Scientist: The target is bacterial DNA-3-methyladenine glycosylase II: MKPKYWDKATKELSLKDPILKKIISRHINKYLVPSNDPFNTLVNSIIGQQISTHAAKSIKTKLEKLTKIDAKGILSKKSDELRKCGLSNMKVNYLVNISERVENKMTDFNHISNLEDEEAKNELMKIKGIGPWTAEMFLIFYLSRPNILPKGDVGIINSLINLYGEKNKDSINFENFFIKWSPWNSVASWFLWRNIDDTDVSY

The starting nanobody, numbered sequentially along its chain, is: EVQLVESGGGLVQPGGSLRLSCAASGGTLSKYITGWFRQAPGKEREFVAAIRWSTLNTAYADSVKGRFTISADNSKNTAYLQMNSLKPEDTAVYYCAKLDDYGNEDWGQGTLVTVSS

Modelled complex:
Amino acid sequence: MKPKYWDKATKELSLKDPILKKIISRHINKYLVPSNDPFNTLVNSIIGQQISTHAAKSIKTKLEKLTKIDAKGILSKKSDELRKCGLSNMKVNYLVNISERVENKMTDFNHISNLEDEEAKNELMKIKGIGPWTAEMFLIFYLSRPNILPKGDVGIINSLINLYGEKNKDSINFENFFIKWSPWNSVASWFLWRNIDDTDVSY
Amino acid sequence: EVQLVESGGGLVQPGGSLRLSCAASGGTLSKYITGWFRQAPGKEREFVAAIRWSTLNTAYADSVKGRFTISADNSKNTAYLQMNSLKPEDTAVYYCAKLDDYGNEDWGQGTLVTVSS
């Protein structure tokens, strides 16, 4: 379902930021639909690390044909079978590790959902293969947390350089954007991603 | 719900100074961003300055950089906006707001600042 804060967030961001106003106006009636499946959300994020959305979708489709996307399903397959879906050796290891942690009750998604943003991020990052970016995807796409700014995301970095006139990655003052867009940084991030994915935008 | 009360507005000559206060009751500010916004007659509300309490980092609108300073006093649950080198263009009702990470916003009632020769 659409996040309850979505319409308020888009209105406020449009008043705060002319670039976001333009992007939002081109995506009327578009919104984030949160995942209902925390394990599948992490699998999607692990698959998507450092590759295109198209490549990630191809891998995910092959993985879904191979097994049900849950901890038991992943653990029931040999590493070679998982690799044949297009997963790197490292991503296979990450998927097996998270699956083991879920089966051994070392990862409790309900507990994580009750934590504040920074604590939830830190708890997720105890899992091998989950860095800040993957934890932030979980907070945005599963937990629907409204105020997450993924500082390591290539799409966000490129958007700040190309749309907001930042010189390069190292010159970006993320705290200024975080404060300006608060409390709707997840919504701002989502529209920046939508702008990249949905258009023939020339810079 | 936190209640916010702005004070310190008034009439000042161009080049003068004022300090606005935003006192909070009913909660603590330590997890939040406190922002100052202003609205001149017939115009939309615009961002002025904000401070993130956990880091004490600040952001400013370009029109006020170097002239305005936002600060925070945790012991008084109060944020301040020191406004120096005021210009007639700074005339507006100034609002403070408390923003959390979950989309909750609390706004004060506003305090009028008039910069006039």

Colleague: Every structure and every effect on binding here comes from computation, not from measurement.

Scientist: Does the nanobody's L99→Y mutant, in CDR3, gain or lose predicted affinity?

Colleague: It gains a great deal and becomes the incumbent. L99 rests against the target's S182, while tyrosine keeps that contact and also reaches P183. Proline offers a good nonpolar surface for an aromatic ring, so the extra coverage probably explains the gain.

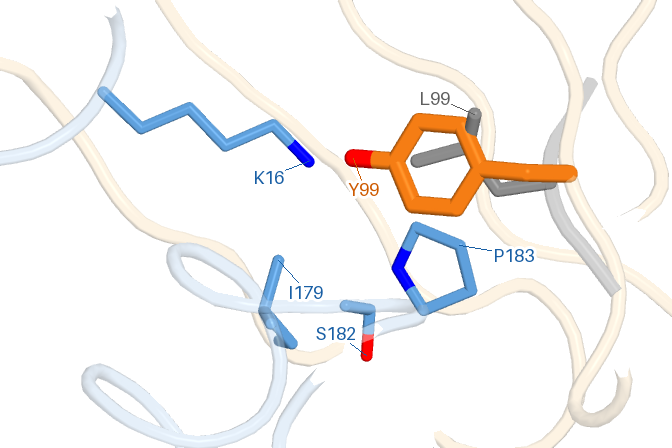
L99→Y is shown with the old side chain in gray, the new one in orange, and target residues K16, I179, S182 and P183 in blue. Dashes in these pictures mark polar contacts in a single prediction; the text follows the consensus of the predictions, so the two can differ.

Scientist: After D101→G, also in CDR3, how well is the nanobody expected to bind?

Colleague: Far less well, so the incumbent stays. D101 hydrogen-bonds to the target's N147, although it lies near the like charge of the target's D117. Glycine cannot make that side-chain bond and may loosen the loop, but the mutant's placement is too uncertain to confirm either explanation.

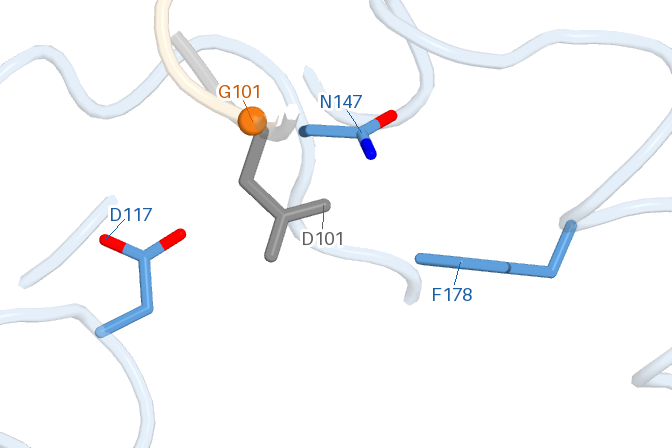
D101→G is shown with target residues D117, N147 and F178.

Scientist: Does T55→Y, in CDR2, improve predicted binding?

Colleague: No, it makes it much worse, and the edit is dropped. T55 hydrogen-bonds to the target's E175, whereas tyrosine finds no stable contact. The binder's I33 and F47 also lose touch with the target's I179 and K180, respectively, suggesting that the bulky ring disturbs the wider fit.

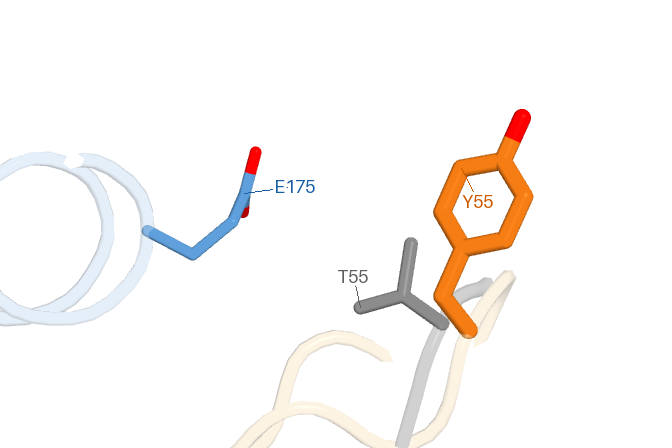
T55→Y is shown with target residue E175.

Scientist: Does R52→N, in the same loop, hurt or help in the predictions?

Colleague: It hurts badly, so R52 stays. Arginine forms a salt bridge with the target's E175 and lies against F178 and I179. Asparagine hydrogen-bonds to E175 and still meets I179, but misses F178, and the binder's F47 leaves K180. A short, neutral side chain seems a poor substitute for a long, positive one here.

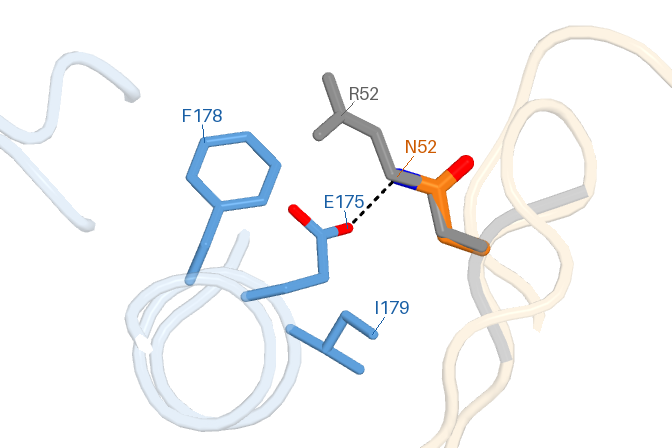
R52→N is shown with target residues E175, F178 and I179.

Scientist: Does N57→D, also in CDR2, weaken or strengthen the modelled association?

Colleague: It weakens it sharply and is set aside. N57 sits against the target's E175, and aspartate puts a negative charge in the same place. Repulsion is a likely contributor, as the binder also loses the T55 hydrogen bond to E175, along with F47's contact with K180.

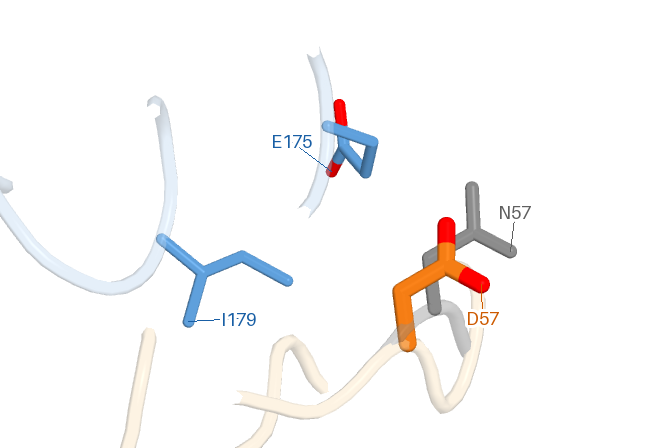
N57→D is shown with target residues E175 and I179.

Scientist: Does N57→G give better predicted affinity than the incumbent has?

Colleague: Yes, better affinity, and the L99→Y/N57→G design becomes the incumbent. Glycine gives up asparagine's packing and only grazes the target's E175 and I179. Although the binder's F47 loses K180, T55 now nestles against E175 and the T58 backbone hydrogen-bonds to the target's N176. Removing the side chain apparently lets its neighbors settle closer.

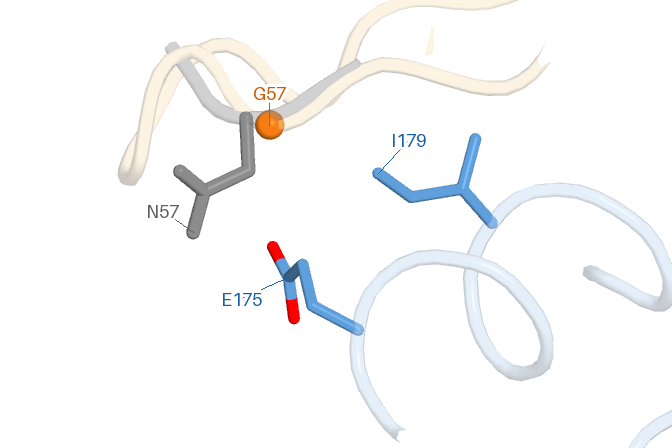
N57→G is shown with target residues E175 and I179.

Scientist: With D100→S, in CDR3, is predicted affinity lost or gained?

Colleague: It is lost, so D100 is kept. Aspartate only brushes the target's N147 and P183, and serine retains just the faint contact with P183. Such marginal contacts don't really explain the decline.

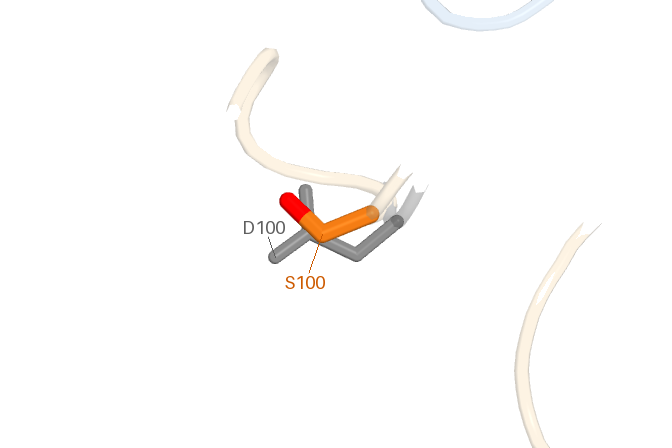
D100→S is shown with no target residue near enough to be drawn.

Scientist: How well should the nanobody bind after A59→M, in CDR2?

Colleague: Probably less well than the incumbent, which stands. Alanine fits against the target's I179 and K180, and methionine adds N176. However, the binder loses T58's backbone hydrogen bond to N176, Y102's hydrogen bond to the D117 backbone, and F47's contact with K16. The longer side chain may gain local contact by shifting the rest of the binder.

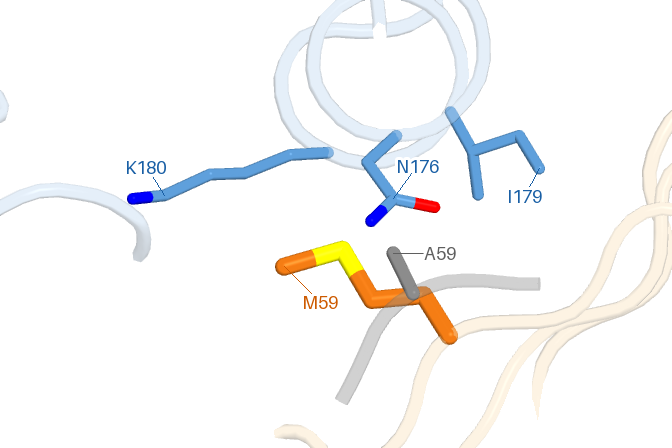
A59→M is shown with target residues N176, I179 and K180.

Scientist: Is modelled binding improved by G103→D, in CDR3?

Colleague: No, it is far worse, and glycine remains. G103 lightly touches the target's K8, P146, P183 and W184. Aspartate might crowd that space or restrict the loop's backbone, but the mutant has no reliable modelled position, so the cause is uncertain.

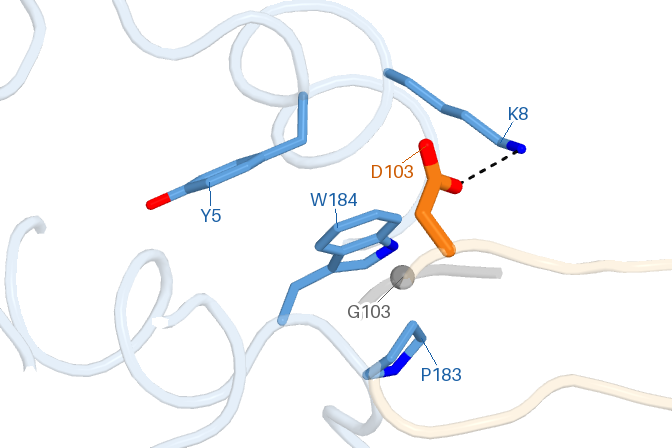
G103→D is shown with target residues Y5, K8, P183 and W184.

Scientist: Say whether Y99→W hurts or helps predicted binding.

Colleague: Neither, so Y99 is retained. In the incumbent, tyrosine leans on the target's P183. Tryptophan does too, while also touching S182 and hydrogen-bonding to it, including to its backbone. Those additions bring no clear benefit, perhaps because covering P183 already supplies most of what this position offers.

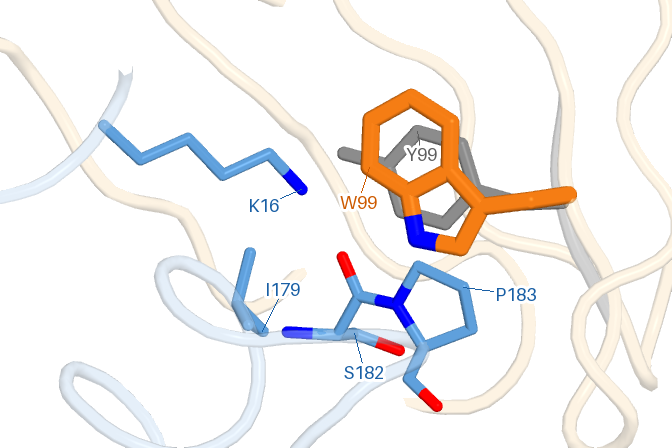
Y99→W is shown with target residues K16, I179, S182 and P183.

Scientist: Is the computed association weaker or stronger with R52→K?

Colleague: It is about the same, and the incumbent keeps arginine. Lysine loses the salt bridge to the target's E175 but still lies along F178 and I179. Since asparagine loses F178 and fares much worse, reaching that hydrophobic patch may matter more than the bridge itself. Lysine also remains positive, so charge could still contribute.

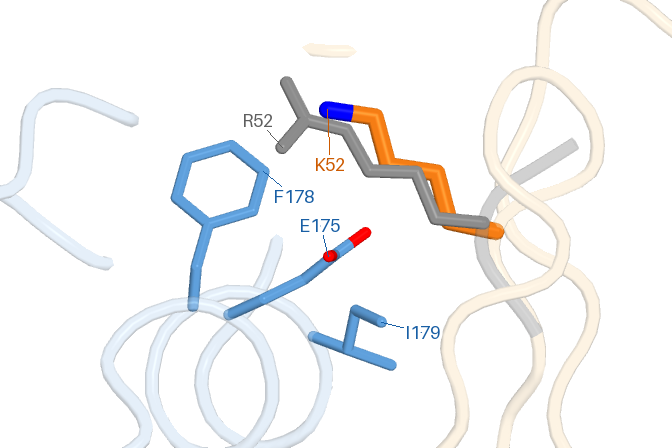
R52→K is shown with target residues E175, F178 and I179.

Scientist: Is Y99→M expected to beat the incumbent's affinity?

Colleague: No, it comes out about equal, so tyrosine stays. Methionine covers the target's P183 as tyrosine does, which suggests that a ring is unnecessary. Tyrosine, tryptophan and methionine all reach this proline, whereas the starting leucine does not.

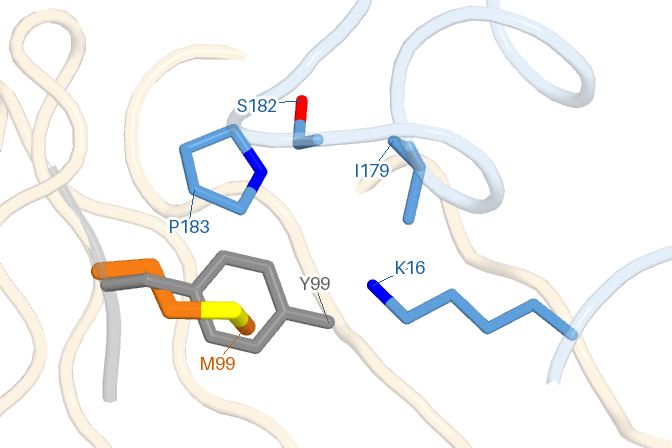
Y99→M is shown with target residues K16, I179, S182 and P183.

Scientist: Now that the binder has G57, does T55→Y gain or lose predicted affinity?

Colleague: It loses heavily again and is not carried forward. This time tyrosine both hydrogen-bonds to and presses against the target's E175, as threonine does, and the binder's F47 regains K180. But the R52 salt bridge to E175 and the T58 backbone bond to N176 disappear. In both backgrounds, the ring seems to unsettle other contacts.

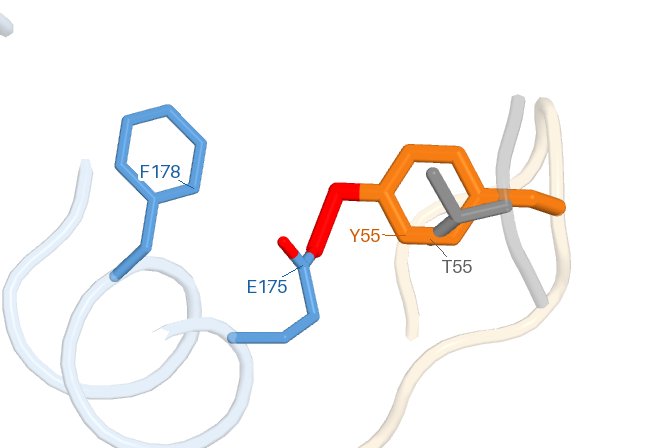
T55→Y is shown with target residues E175 and F178.

Scientist: After D101→N, how well is the nanobody predicted to bind?

Colleague: About as well as before, so the incumbent is unchanged. Asparagine preserves the hydrogen bond to the target's N147, packs against it, and removes the like charge near D117, while the binder's Y102 loses contact with E116. Set beside the glycine mutant, this suggests that a side chain able to bond to N147 matters more than its charge.

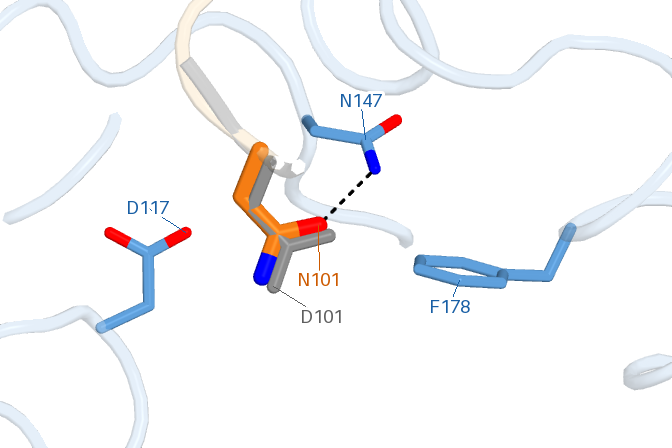
D101→N is shown with target residues D117, N147 and F178.

Scientist: Does G57→R improve binding in the model?

Colleague: No, it makes it worse, and G57 stays. Glycine scarcely meets the target's E175 and I179, while arginine rests against E175 without forming a salt bridge. The binder's T55 stops packing on E175 and T58 loses its backbone bond to N176, undoing the contacts that came with glycine. Room seems more valuable here than an opposite charge.

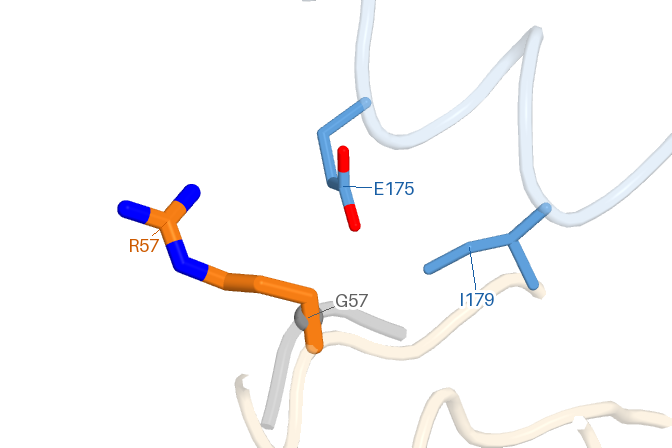
G57→R is shown with target residues E175 and I179.

Scientist: Which design is best overall?

Colleague: The L99→Y/N57→G design, which is predicted to bind far better than the start, with moderate confidence in its modelled interface. Its sequence is: EVQLVESGGGLVQPGGSLRLSCAASGGTLSKYITGWFRQAPGKEREFVAAIRWSTLGTAYADSVKGRFTISADNSKNTAYLQMNSLKPEDTAVYYCAKYDDYGNEDWGQGTLVTVSS

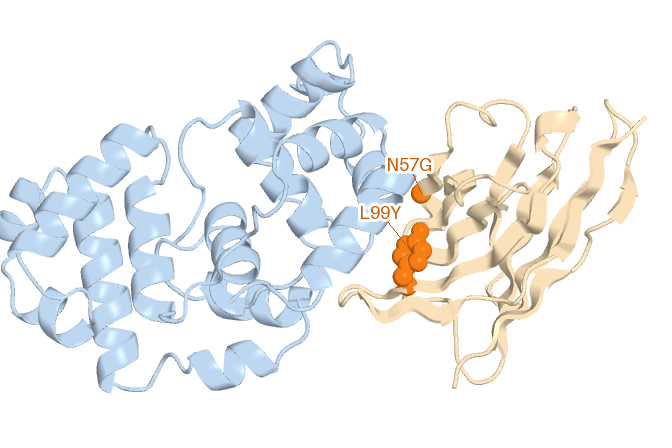
The whole final complex is shown with the target in pale blue, the binder in pale orange, and the side chains that differ from the start as orange spheres.

Scientist: What does this target want from a binder?

Colleague: The predictions favor covering its exposed nonpolar surfaces while preserving the nearby hydrogen bonds. Binder position 99 needs to reach the target's P183, with tyrosine, tryptophan or methionine. Position 52 suits a long, positive side chain, arginine or lysine, lying with I33 against the target's F178 and I179. Position 101 suits aspartate or asparagine, bonding to N147.

Along the target's E175 to K180 stretch, the predictions favor compact binder residues: T55 to bond with E175, G57 to leave room for T58's backbone bond to N176, and A59 against I179 and K180. The binder's F37 and F47 also meet the target's K16, E44 meets L15, Y102 meets E116, D117 and R145, and E105 pairs with K8, though no edit tests those positions.

The changes to avoid are added bulk at binder positions 55, 57 and 59, a negative charge at 57, and shortening 52 to asparagine or 101 to glycine. D100 and G103 are also best kept, on the evidence of one mutant each, even though they hardly touch the target.